Mutating a minibinder against a Streptomyces hemerythrin-like protein

The binder covers a helical surface on a hemerythrin-like domain-containing protein from Streptomyces, where acidic side chains and a few arginines lie among alanines, glycines and leucines. It has 67 residues and meets this surface with its first and third helices. All structures and binding outcomes here are computed, and none has been measured.

Target: MSHTMHQSDLTWELKRDHRTIQALLDRICSAGASLDQEQCVRHAADELERHAVAERRFLLPVVRCEMRDGDVLAGRLEAEYPDVLGALDGAAASAALRDTAVEGRIQGLTAAFDRHVRLCEREVFPRVCRICSEAELARLGAEFHRHAHRHHADIA

Starting binder: MSSDNLTSRELFRLFLAFRRRVFATFRNGGSEEGIRELLREIEANPPLRKYADAVLEAAYRSYASSR

Predicted complex (target, then binder):
Amino acid sequence: MSHTMHQSDLTWELKRDHRTIQALLDRICSAGASLDQEQCVRHAADELERHAVAERRFLLPVVRCEMRDGDVLAGRLEAEYPDVLGALDGAAASAALRDTAVEGRIQGLTAAFDRHVRLCEREVFPRVCRICSEAELARLGAEFHRHAHRHHADIA
Amino acid sequence: MSSDNLTSRELFRLFLAFRRRVFATFRNGGSEEGIRELLREIEANPPLRKYADAVLEAAYRSYASSR
């Protein structure tokens, strides 16, 4: 099959979210105790919440409905979200105080999110791509894209 | 069945809804009634306790402008 540039492909959009959040987490580590660090943590939290909602709405139904082990696999993903987002909320609270725990919190959060990314990109997305047609992935990606615009407006 | 034994799916849904309510409450000024409702939700849903302090603190700081 020839290479194509996929706009609105669900898994491509979710990978973009992963790269965005990973880059924000890297900036938090680089920023140190500063106003930029606090802003980066808040931005990362917003992006992660939107990402988690999008995975729940668009990815997990495919996993549960189309895979034999779907309930187990979706459960692994769902178990990660409260801990990761909660840790990011804790880091946001601590960043304003510039306490000595911030670096450890960010390192732990980065490791936890990297594990989520590996589960998604190495185990989940390849199976979704085998199950869903390119047209179905494009439809889900378009719905994801429309949801992201509405969700951003609601948050703002 | 005890609410302490929520499935991962139930906890994820519960946590996201709670987090959104917390941020909305503080975005709208953090009224005493709004905060009291959040505390009642935590009491009614013990699995939220693990996350509650961090979420509340994060929302408070996000909207603690010009203080």

Each trial mutates the working design, meaning the best binder so far, and is compared with it.

Trial 1 is R61L, in helix 3, where the arginine lies against target A96 and L97. Judged against the starting design, it confers greatly improved predicted binding. The leucine keeps both contacts and adds target A93, probably because a compact hydrophobic side chain suits this nonpolar patch better than a charged one. R61L is carried forward.

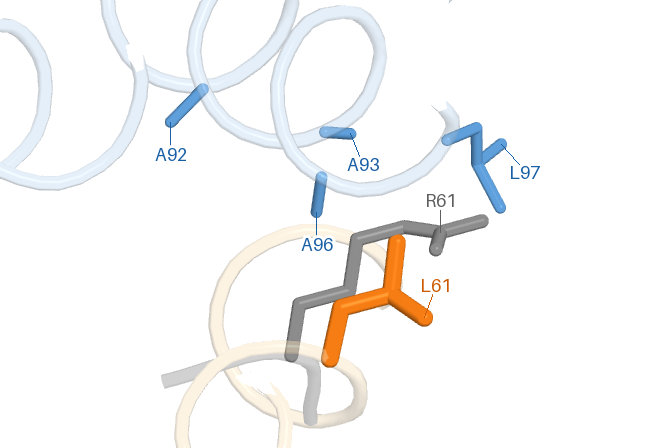
R61L beside target A92, A93, A96 and L97, with the old side chain gray, the new one orange and target residues blue. In every panel, a dashed line is a polar contact in that particular model; only those that persist from model to model count as bonds in the text.

Trial 2 is R19E, in helix 1. The arginine forms salt bridges with target E49 and D89 and rests on L85. The variant looks like a far worse binder in the prediction, with no reliable placement on the target. A negative charge between two carboxylates probably turns attraction into repulsion, and R19 stays.

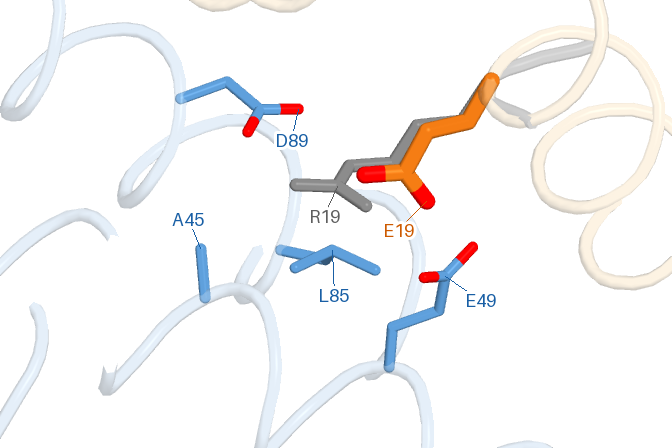
R19E laid onto the earlier pose, near target A45, E49, L85 and D89.

Trial 3 pairs R13D, at a helix 1 residue touching target R56, with R67Q, at the tail, which has no lasting contact. The pair is predicted to be binding-neutral and is not kept. D13 makes a salt bridge with target R56, while Q67 stays free. The bridge may only just repay the cost of taking its charges out of water.

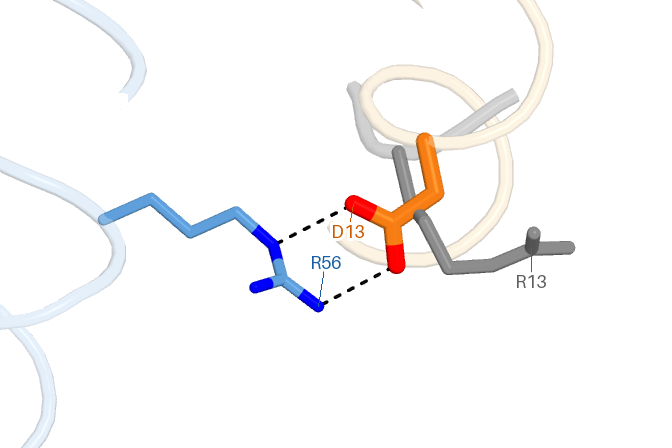
R13D beside target R56.

Trial 4 combines L11F and R19N in helix 1. L11 touches target P82, and R19 bridges target E49 and D89. The prediction is impaired binding, so both are dropped. The binder adopts a different pose, with F11 against target A23 and R27, and N19 hydrogen bonding to target T20 and the backbone of R16. Losing the salt bridges may release the original pose, although the larger F11 could contribute.

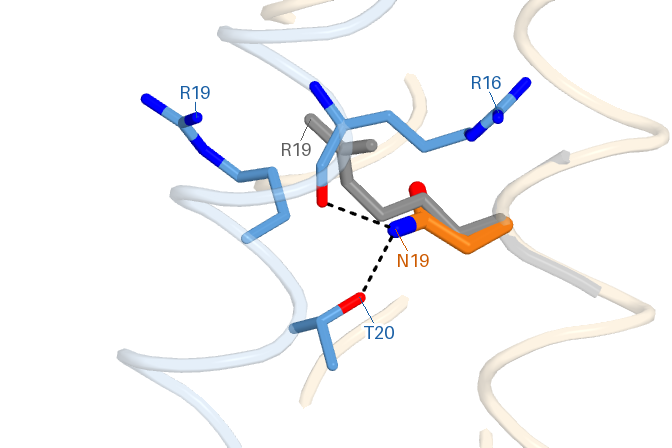
R19N near target R16, R19 and T20, with the old binder laid onto the new pose.

Trial 5 makes R9S and S62K. In helix 1, R9 lies against target E78 and the like-charged R64, while in helix 3, S62 only grazes target R42. With both made, the binder is expected to grip more tightly. S9 hydrogen bonds to target R64 and E78, and K62 rests against target R42. Binder A58 gains a backbone hydrogen bond to R42, and binder S8 loses its contact with E78. Relief of charge repulsion is a plausible reason, but neither mutation is tested alone. Both join the working design.

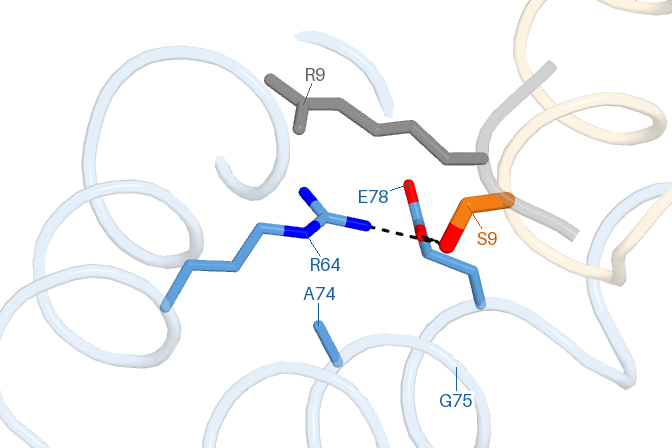
R9S among target R64, A74, G75 and E78.

Trial 6 is E57I, at a helix 3 residue resting on target A93. Should the binder carry it, predicted affinity holds steady. Isoleucine touches the same alanine and nothing new, so the added hydrophobic surface seems to go unused. It is not kept.

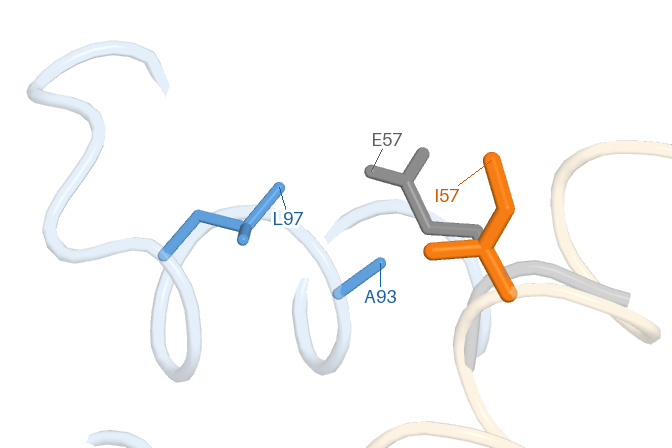
E57I beside target A93 and L97.

Trial 7 is A54N, where helix 3 meets target D89. Judged against the working design, it confers essentially no change in computed binding and is set aside. The asparagine touches target D89 and G90 and hydrogen bonds to the backbone of G86, perhaps merely replacing a bond to water.

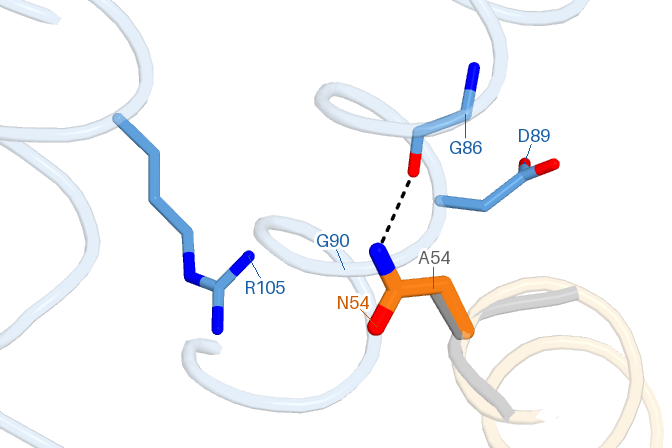
A54N with target G86, D89, G90 and R105.

Trial 8 makes R19M and F23Q in helix 1. R19 pairs with target E49 and D89, and F23 only brushes D89. The modelled variant looks like a much worse binder and has no dependable pose. Methionine offers much of arginine's length without its charge, which suggests that the salt bridges matter, though F23Q may share the blame. Neither is kept.

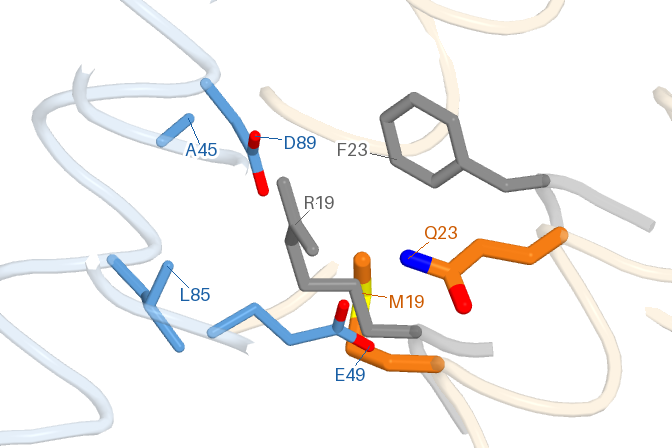
R19M and F23Q laid onto the earlier pose, near target A45, E49, L85 and D89.

Trial 9 combines R20M and E57S. R20, in helix 1, has a salt bridge to target E49, and E57 sits on target A93. For this binder, the pair is predicted to help binding, and both are carried forward. M20 only skims target E49 and H151, and S57 hardly reaches A93. These lighter contacts do not explain the gain.

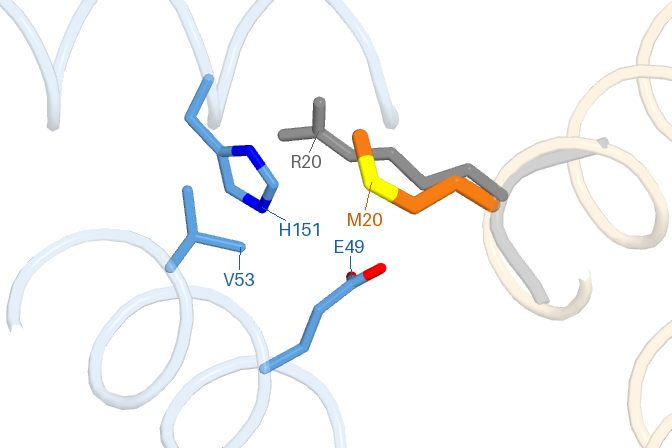
R20M near target E49, V53 and H151.

Trial 10 makes R27E in helix 1 and V55R in helix 3. R27 has glancing contact with target D154 and I155, as V55 does with target D89. The computed result is severely impaired binding with no trustworthy pose, so both are discarded. The glutamate may be repelled by D154, or the arginine may be too bulky for the valine's place, and the trial cannot separate the two.

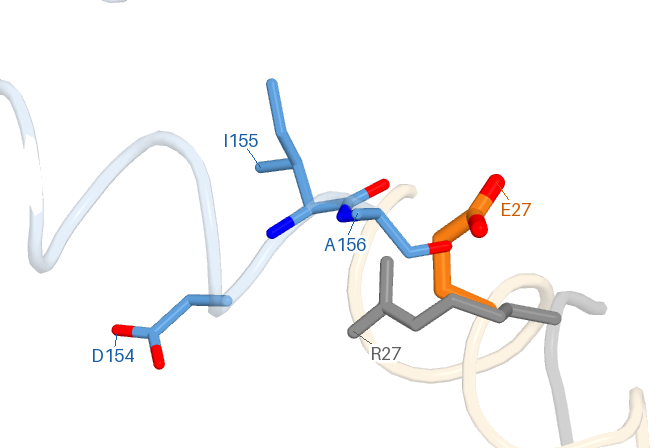
R27E laid onto the earlier pose, near target D154, I155 and A156.

Trial 11 pairs F15H with M20R in helix 1. F15 lies on target P82 and L85, and M20 skims target E49 and H151. Once both are made, the binder is expected to grip about as tightly as before, and neither is kept. H15 retains both contacts, plausibly because it is also a flat ring, while R20 only brushes H151. Binder V55 now rests on target D89, and binder F12 loses target P82.

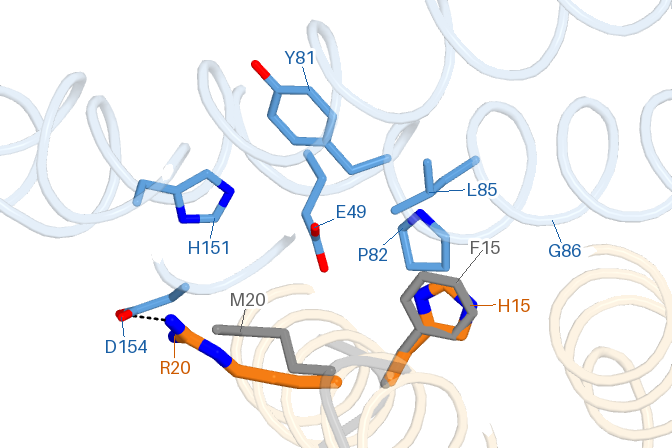
F15H and M20R with target E49, Y81, P82, L85, G86, H151 and D154.

Trial 12 combines R13D and M20R. R13 sits against the like-charged target R56, and M20 lies at the fringe of target E49 and H151. With this pair, predicted affinity holds steady, and the working design stands. D13 bridges to target R56 and R20 to target E49. However, binder S9 trades its hydrogen bonds to target R64 and E78 for one to R56, and binder F12 loses target P82, so gains and losses may cancel.

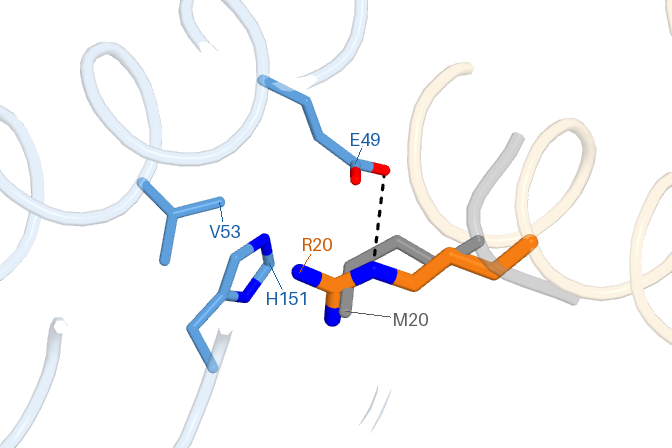
M20R near target E49, V53 and H151.

Trial 13 makes R13Q and Y51G. R13 touches target R56, while Y51, in helix 3, covers target P82 and D83 and hydrogen bonds to the latter. Against the working design, the pair confers sharply diminished predicted binding and is dropped. Neither new residue holds a contact. Since position 13 has tolerated aspartate, the missing tyrosine is the likelier cause, and glycine may also loosen the helix.

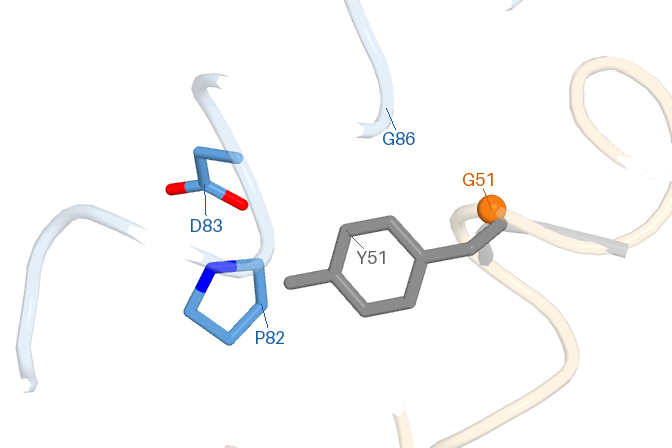
Y51G beside target P82, D83 and G86.

Trial 14 combines F15L and R19M, replacing the ring on target P82 and L85 and the bridge to target E49 and D89. The variant looks like a far worse binder in the prediction and cannot be placed with confidence. Another loss involving R19M points toward the missing charge, although F15L is not cleared. Both are left behind.

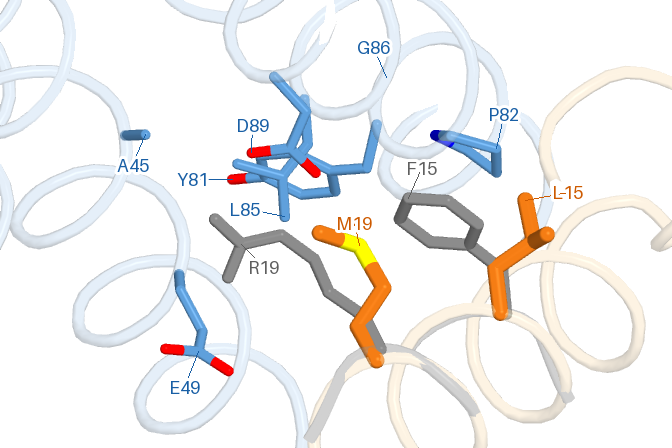
R19M and F15L laid onto the earlier pose, with target A45, E49, Y81, P82, L85, G86 and D89.

Trial 15 makes R27Y and A58L. R27 grazes target D154 and I155, while A58 sits against target D89 and has a backbone hydrogen bond to target R42. The pair is predicted to hinder binding greatly and is not kept. Y27 finds no stable contact, and L58 touches target D89 and A92 but lacks the bond to R42. Leucine may wedge helix 3 away, though a cost from losing R27 is also possible.

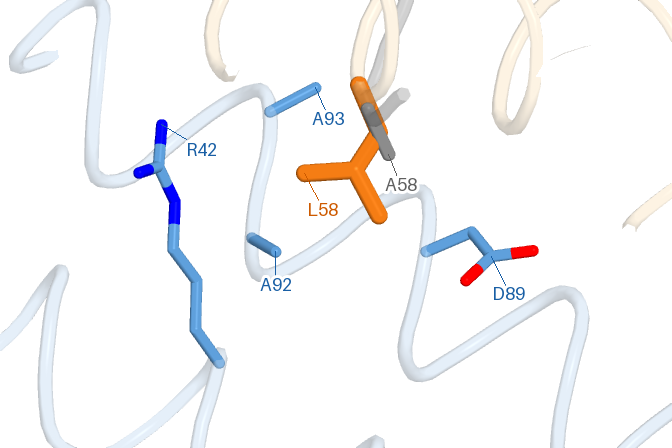
A58L among target R42, D89, A92 and A93.

Trial 16 makes K50I and Y51D in helix 3. K50 has a salt bridge to target D83, and Y51 engages target P82 and D83. The computed outcome is heavily impaired binding without a convincing pose, so neither is adopted. The likely reason is that D83 loses both partners and faces a new negative charge.

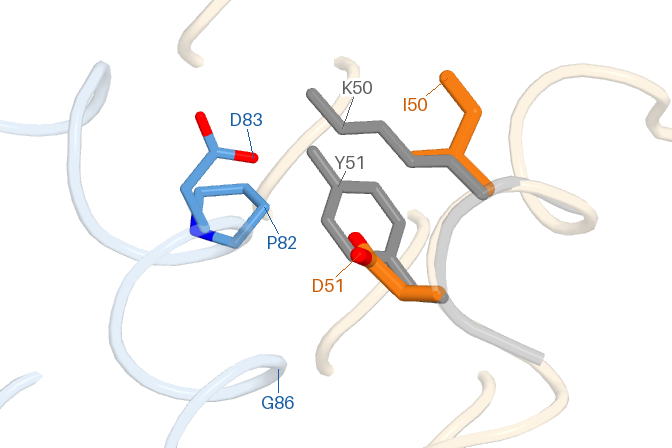
Y51D and K50I laid onto the earlier pose, near target P82, D83 and G86.

Trial 17 combines R19E, at the bridge to target E49 and D89, with M20V, at the light contact with target E49 and H151. Should the binder carry both, predicted affinity falls steeply, and they are dropped. No reliable pose emerges. R19E alone does the same in trial 2, so charge reversal is probably enough to explain it.

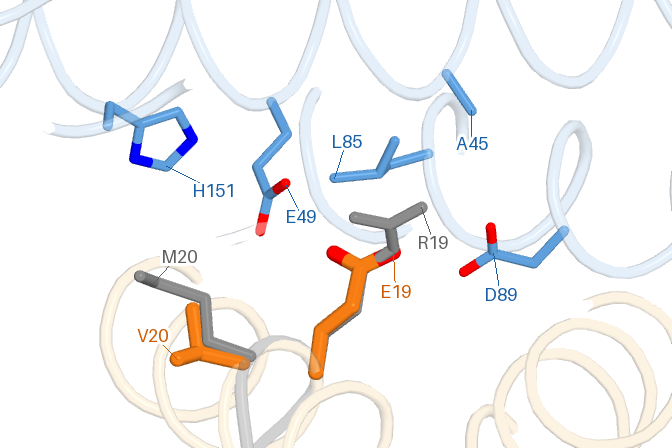
R19E and M20V laid onto the earlier pose, near target A45, E49, L85, D89 and H151.

The best design is the one from trial 9, carrying R9S, R20M, E57S, R61L and S62K. It has a confidently modelled interface and is predicted to bind far better than the start.

Final binder: MSSDNLTSSELFRLFLAFRMRVFATFRNGGSEEGIRELLREIEANPPLRKYADAVLSAAYLKYASSR

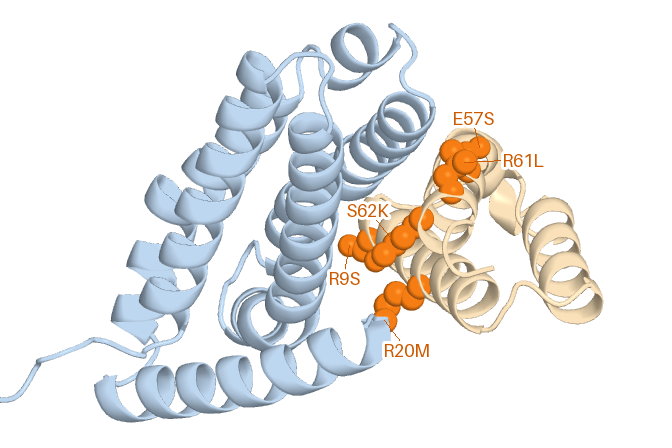
The final complex, with the target pale blue, the binder pale orange and side chains that differ from the start as orange spheres.

The predictions favor a binder with arginine at position 19 between target E49 and D89, and leucine at 61 on target A93, A96 and L97. Single mutations support both choices. Paired mutations suggest keeping Y51 and K50 against target D83, a small polar residue at 9 beside target R64 and E78, lysine at 62 on target R42, and alanine at 58. Binder F12 spans target A52, R56, E78, Y81 and P82 but is never varied, while position 15 appears to accept either phenylalanine or histidine. M20 and S57 are favored together, for unclear reasons.

The predictions argue against removing or reversing the charge at 19 and, less directly, against stripping the ring from 51, adding bulk at 55 or 58, or replacing R27. Extra salt bridges at 13 and 20, or a hydrogen bond at 54, bring no computed gain, so a new contact does not by itself make a better design.